Side-chain changes in a minibinder against an ABC transporter ATPase

The target was the ATPase component of an ABC-type metal ion transport system from Chroococcales.

Target sequence: MSRKILLQLSNIGLNNPSLKNKLLEKVSFNLVTGERLALIGPSGSGKTTLLRLINRLQEPTTGTIFFCSRPLKKIPITYLRQQIVLVPQETKLLGMNVHEALCYALKIQNISKTEITQRLEEWKSRLFIPDKWLERNELELSLGQRQIIGIARGLIMKPKLLLLDEPTSALDDLKANQITDLLINITQYTQTSIIMVNHNLEIIKGFSKYILKLD

Starting binder sequence: MRELSEEEQEERYEKMMKLMRRMRKLHLKDDLSESEIQELRQLLQELSNIYGKEDVGDFDEEELRDFVAYLIYYFLYGDPDKDPDFSIFRSY

In silico complex, binder last:
Amino acid sequence: MSRKILLQLSNIGLNNPSLKNKLLEKVSFNLVTGERLALIGPSGSGKTTLLRLINRLQEPTTGTIFFCSRPLKKIPITYLRQQIVLVPQETKLLGMNVHEALCYALKIQNISKTEITQRLEEWKSRLFIPDKWLERNELELSLGQRQIIGIARGLIMKPKLLLLDEPTSALDDLKANQITDLLINITQYTQTSIIMVNHNLEIIKGFSKYILKLD
Amino acid sequence: MRELSEEEQEERYEKMMKLMRRMRKLHLKDDLSESEIQELRQLLQELSNIYGKEDVGDFDEEELRDFVAYLIYYFLYGDPDKDPDFSIFRSY
């Protein structure tokens, strides 16, 4: 069992220039390989913003983020995009059908056609994605189906860290629990670590004992 | 200063989507002609101008492709309601 620190935030702060206040103040925590973290807090407390900072879509005002013991800003962007993957709350397909959207990032990274096919078949099976969805665009999918596709699109990249922003909010309780159980299984067998934002406290309790609350 | 209305933000998003659609088609091609490389540069410059950031005129084909990949990553795996920070990309 690995106990390596995968992610470390040290005194992370972020100012909101529009409102002249602090969105985040002195956020510090560690996450080890294979660990699950639940991120909670009221609306506007900075949960989505914290995920964006970890994914280096935005820079903190203060503090330092380390990933695999390296400062986040010194990691080559190509490697970072493969290893820290954000699944945003709203899944967009950018005018692609599901098949194209699931495979696009792998194609531009020169992953072989054979391996792309193998990964696609794996995640179709594990997330119960029927073949008939593959040719649909985002307008032909329900909100819950889009959330499942978003999760698949993140996992197919085989990241070390998966960041999930309200990934089950459009799913009924049964499906949400099934997805949560899958995510737990993934952290146990693939050494992927997961940070999940969720408003549903029962999902949070089932997901992890490691909870970070933002105020 | 960017004081865009909801209608202006929607127009910007639709313009971005049109540009991204054509850029993706060029980006997936193994070989680009000189005219296709210039088209890709123009599309990227137009998108960059929407967000008020980088001049891509001196980018070679590899840099153009990397910039497209960054933007695709941002809009698929980020937050499309917030402007991308292009400073993260420049000069790798």

All structures were computed models, and every binding outcome was a prediction drawn from them rather than a measurement.

With I72P engineered into the binder, the target was predicted to find it a far looser partner. Ile72, in binder helix 3, had rested against target Tyr104, whereas the proline variant could not be placed reliably. Proline lacks a backbone amide hydrogen and probably disrupted the helix. The starting design remained the template, the best design so far and the basis for the next variant.

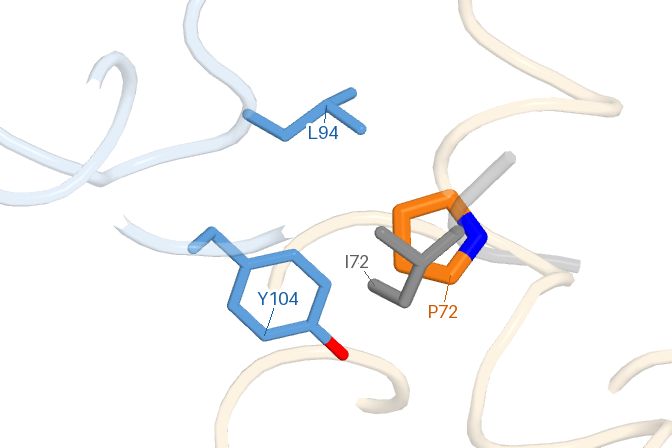
I72P is shown near target Leu94 and Tyr104, with the old side chain gray, the new one orange and target residues blue. The close-ups each come from a single predicted structure, whose polar contacts are dashed; the description keeps to bonds found in a majority of the models.

M17V was predicted to stabilize the complex. Both methionine and valine at this helix 1 position touched target Leu94, but binder Met16 now reached Leu94 too, and binder Tyr13 met target Lys92. The shorter side chain may have let its neighbors settle closer. This variant became the template.

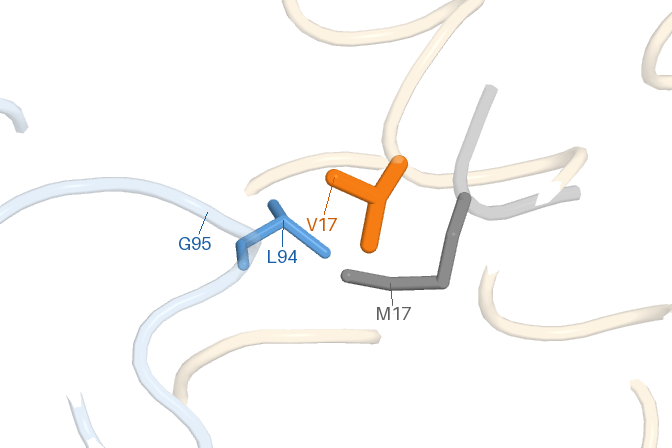
M17V is shown with target Leu94 and Gly95.

The model suggested that D31E left affinity about where it was. Neither acidic residue made a lasting contact with the target from this loop, so the extra length presumably mattered little. The change was not kept.

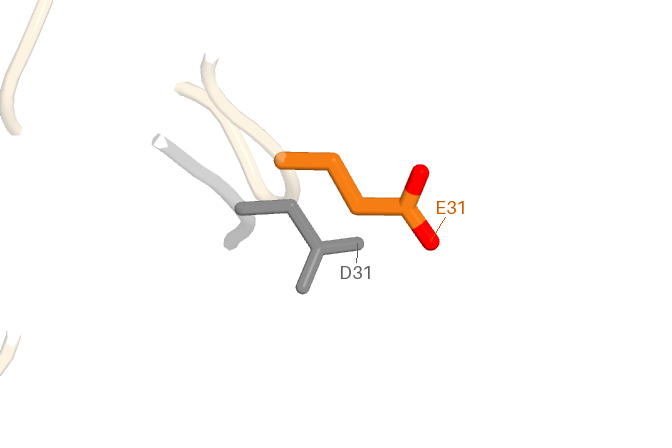
D31E is shown with no target residue near enough to draw.

The predicted consequence of A69T + I72T was strengthened binding. In helix 3, Ala69 had grazed target Ile108, and Thr69 grazed target Thr78 as well, while Thr72 preserved the packing against target Tyr104. Binder Leu76 and Tyr92 lost their respective contacts with target Leu93 and Ile77. These contacts did not explain the gain, and neither change could be credited alone. Both entered the template.

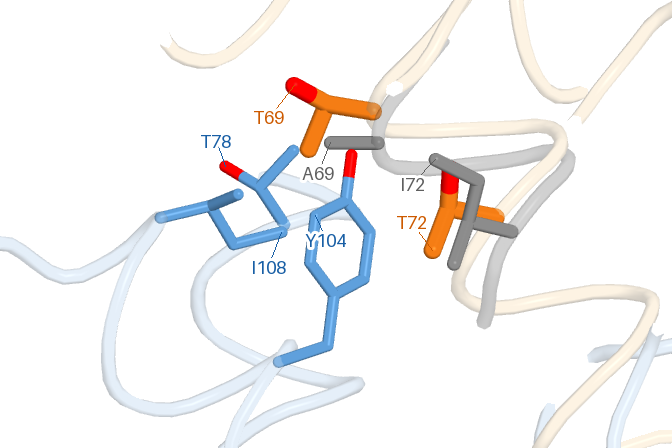
A69T + I72T is shown with target Thr78, Tyr104 and Ile108.

Computationally, the binder carrying Y73T + K82E bound less favorably than the template. Tyr73, in helix 3, had spanned target Arg81, Ile108 and Met157 and hydrogen-bonded to target Gln109; threonine reached only Arg81. In the following binder loop, Glu82 gave up the contact that lysine had made with target Arg52, despite its complementary charge. Either loss could have mattered, and the variant was dropped.

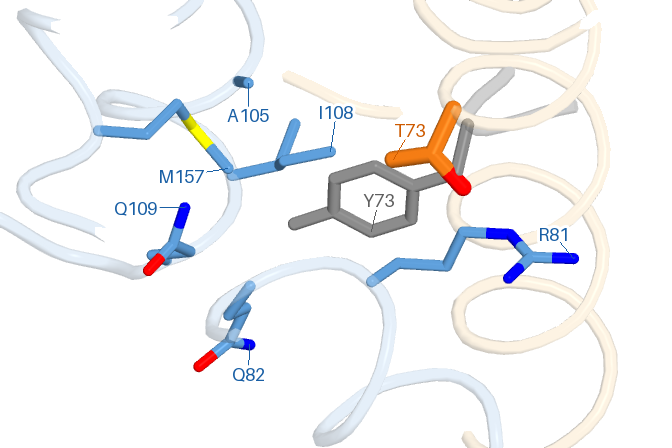
Y73T is shown with target residues including Arg81, Ile108, Gln109 and Met157.

For L76Q + K82F + S91Y, the modeled interface was likely about as good as the template's. In helix 3, Gln76 still touched target Leu94 and Arg153 but lost target Met96 and a backbone hydrogen bond to Arg153. In the binder's loops, Tyr91 forfeited serine's hydrogen bond to target Arg56, while Phe82 extended from target Arg52 onto Leu57 and Gln58. Gains and losses may have canceled, and the template stood.

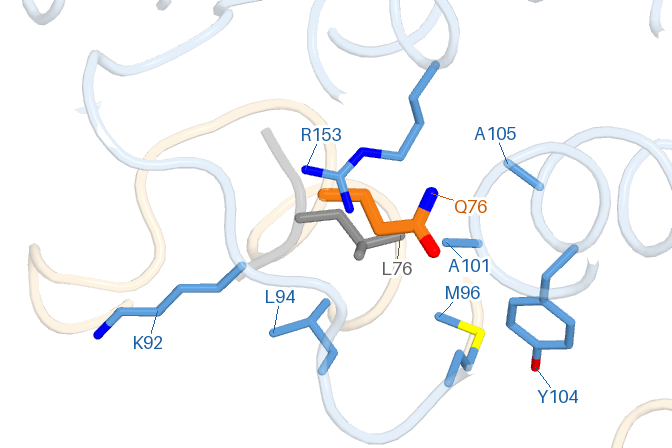
L76Q is shown with target residues including Leu94, Met96 and Arg153.

Once L28Y + T72N + Y77I was introduced, the binder was expected to be a much looser partner. Binder Tyr28 added a contact with target Lys107, and binder Asn72 a hydrogen bond to target Tyr104. However, Tyr77 in helix 3 had lain against target Val85, Ala105, Arg153 and Met157, with hydrogen bonds to Asn55 and Arg153, and isoleucine touched only target Leu86. Losing that ring was a plausible cause, though not isolated here. None of the changes was kept.

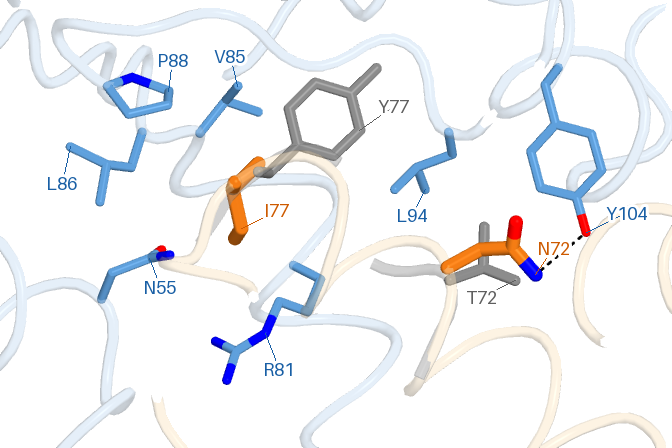
T72N + Y77I is shown with target residues including Asn55, Val85, Leu86 and Tyr104.

Y73F left the predicted stability of the complex essentially unchanged. Phenylalanine lost the hydrogen bond to target Gln109 but packed against that residue, retained target Arg81, Ile108 and Met157, and added Gln82 and Ala105. The ring therefore seemed more important than its hydroxyl. The template kept Tyr73.

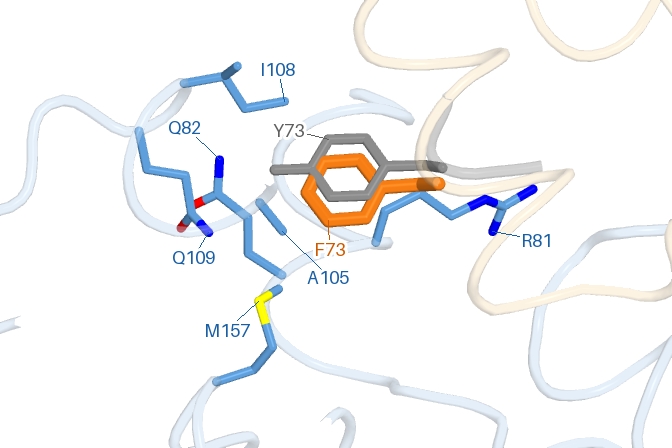
Y73F is shown with target Arg81, Gln82, Ala105, Ile108, Gln109 and Met157.

According to the model, Y77V + S91W lowered affinity. Binder Val77 touched target Leu57, Leu86 and Pro88 in place of tyrosine's partners, and binder Trp91 lost the hydrogen bond to target Arg56. Binder Arg90 also came near Arg56, a possible repulsion. Valine was probably too short to stand in for the ring, although the causes could not be separated. The variant was set aside.

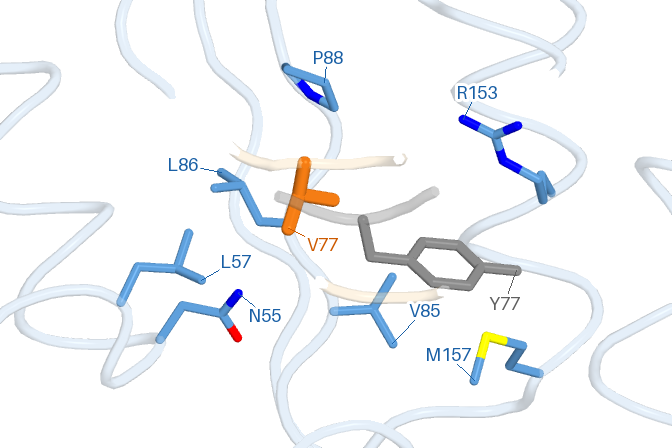
Y77V is shown with target residues including Leu57, Val85, Leu86 and Pro88.

The computed consequence of Y77R was weakened binding. Arginine touched target Val85, Leu86 and Met157 and hydrogen-bonded to the backbone of target Arg81, but lost target Asn55, Ala105 and Arg153. This single change suggested that a flexible, charged chain suited the largely nonpolar site less well than a flat ring. Tyr77 stayed in the template.

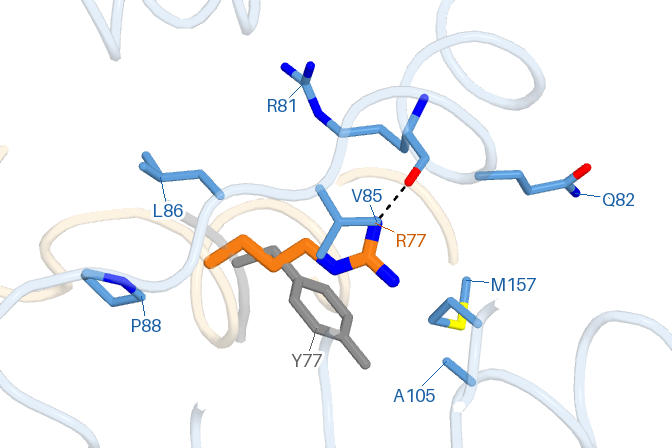
Y77R is shown with target residues including Arg81, Val85, Leu86 and Met157.

In the calculations, the binder carrying M23I + P80V + K82R bound more favorably than the template. Position 23 in helix 1 had no lasting target contact before or after. In the binder loop, Val80 stayed against target Lys92 and Arg82 against target Arg52, even though this brought like charges close. Binder Thr72 gained target Ile108, while binder Leu76 lost target Met96. These small shifts offered no clear explanation, and all three changes were carried forward together.

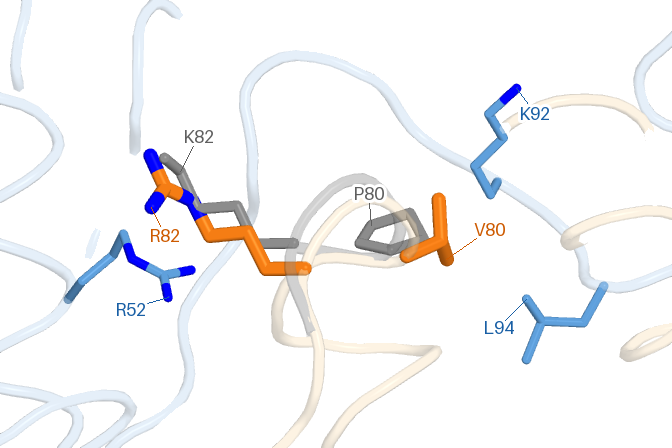
P80V + K82R is shown with target Arg52, Lys92 and Leu94.

For R24L + L76V + G78W, the modeled interface was likely far worse than the template's. Arg24, in helix 1, had hydrogen-bonded to the backbone of target Leu94 and touched target Met96 and Tyr104; leucine kept only Tyr104. In helix 3, Val76 lost target Leu94, and Trp78 merely brushed target Pro88 and Lys92. Binder Tyr13 and His27 each lost a hydrogen bond as well, suggesting a wider loosening along helix 1. The variant was discarded.

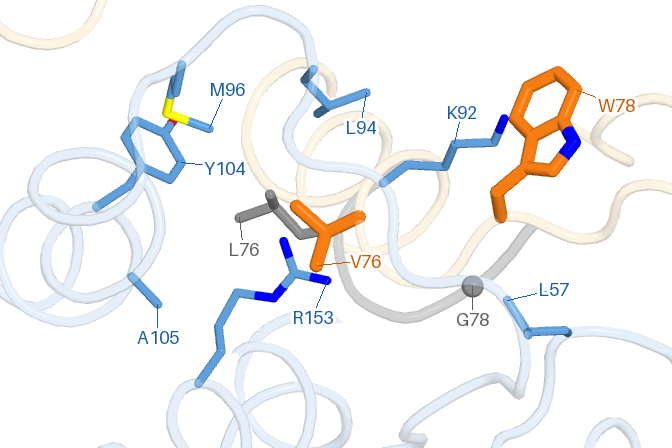
L76V + G78W is shown with target residues including Lys92, Leu94 and Arg153.

Modeling indicated that K15R + Y77F + I88P left affinity lower than before. Binder position 15 stayed out of steady contact. Binder Phe77 preserved tyrosine's packing but had no hydroxyl to bond to the backbone of target Arg153. Pro88, in helix 4, kept target Ile77 but lost target Arg56. The missing bond, the proline in a helix, or both may have been responsible, and the template was retained.

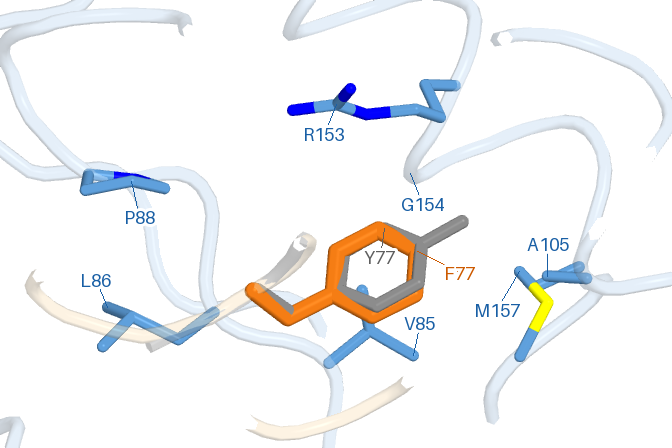
Y77F is shown with target residues including Val85, Ala105, Arg153 and Met157.

M16Y + Y70F + F75L was predicted to destabilize the complex. Binder Tyr16 still met target Leu94, and binder Phe70 still met target Ile77. Leu75 in helix 3, however, only skimmed Leu94, where phenylalanine had packed, and binder Val80 lost target Lys92. Thinner coverage of this target loop was one possible cause. The changes were not adopted.

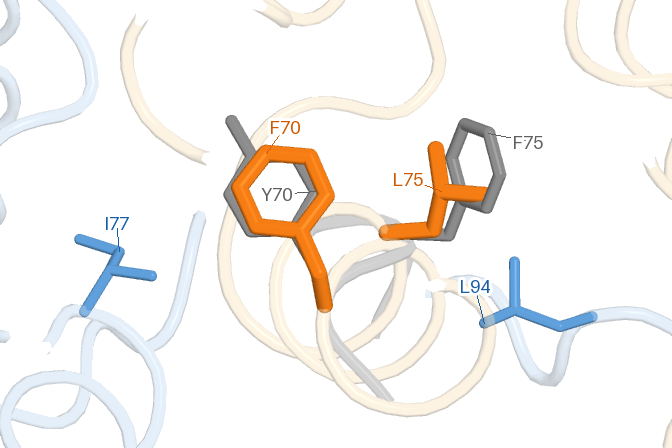
Y70F + F75L is shown with target Ile77 and Leu94.

The model suggested that R21E + Y70I + Y73V reduced affinity greatly. Glu21 in helix 1 lost a glancing contact with target Gly95. In helix 3, Ile70 no longer reached target Ile77, and Val73 kept only target Arg81, just as threonine had. Removing two rings probably cost more than the binder recovered through new contacts from Ile88 and Phe89. The template stayed as it was.

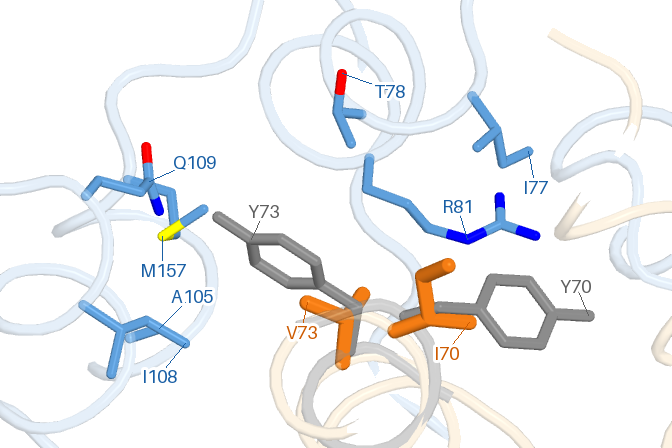
Y70I + Y73V is shown with target residues including Ile77, Arg81, Ile108 and Gln109.

The expected consequence of Y73F, now made in the updated template, was preserved binding. The ring again covered target Arg81, Ile108 and Met157, and exchanged the hydrogen bond for packing on target Gln109 and Ala105. This supported the inference that the hydroxyl was dispensable. The change was not kept.

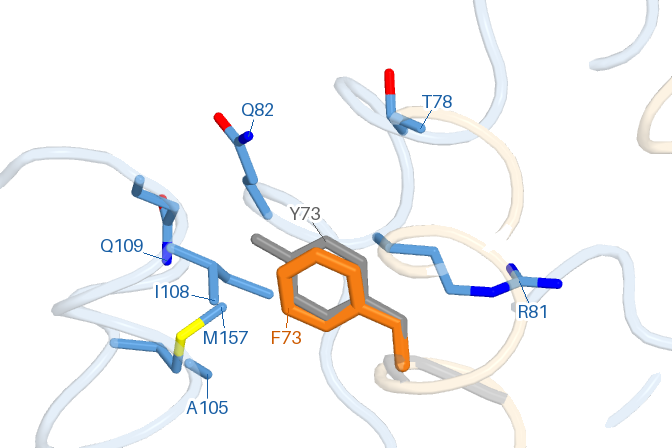
Y73F is shown with target residues including Arg81, Ala105, Ile108, Gln109 and Met157.

Computationally, the binder carrying Y13W bound less favorably than the template. Tyr13, in helix 1, had hydrogen-bonded to target Glu138 and to the backbone of target Leu94. Tryptophan still lay against target Lys92 and Leu94 but made neither bond, and contacts gained elsewhere apparently did not compensate. Here the hydroxyl seemed to matter, and Tyr13 was retained.

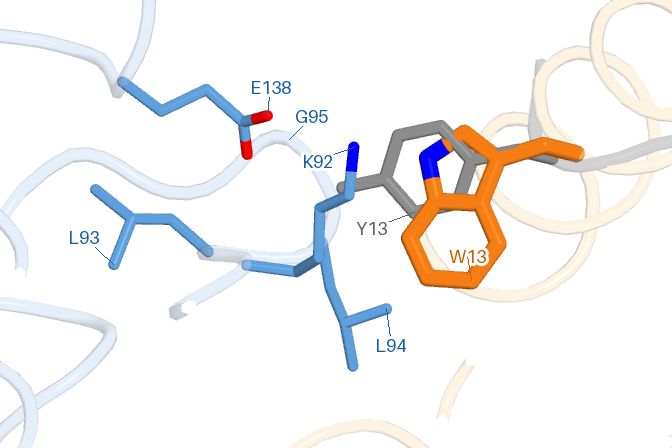
Y13W is shown with target residues including Lys92, Leu94 and Glu138.

The best design overall carried M17V + M23I + A69T + I72T + P80V + K82R and was predicted to bind far better than the starting binder.

Final binder sequence: MRELSEEEQEERYEKMVKLMRRIRKLHLKDDLSESEIQELRQLLQELSNIYGKEDVGDFDEEELRDFVTYLTYYFLYGDVDRDPDFSIFRSY

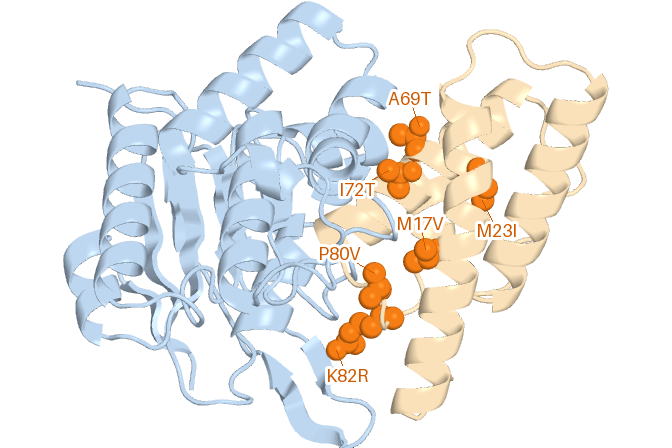
The final complex is shown with the target pale blue, the binder pale orange and side chains that differ from the start as orange spheres.

The predictions favored an interface carried by binder helices 1 and 3. Around target Leu94, they favored tyrosine at binder position 13 for its hydrogen bonds and a compact valine at 17. Binder Arg24 and Phe75 also appeared useful there, although they were only changed alongside other residues. Helix 3 did best with an aromatic ring at 73, either tyrosine or phenylalanine, and with tyrosine at 77 facing target Val85, Arg153 and Met157. Binder Thr69 and Thr72 were favored as a pair, and Ile23, Val80 and Arg82 as a group. The predictions argued against proline at binder position 72, tryptophan at 13 and arginine at 77 and, on the less direct evidence of combined changes, against short branched side chains at 73 or 77.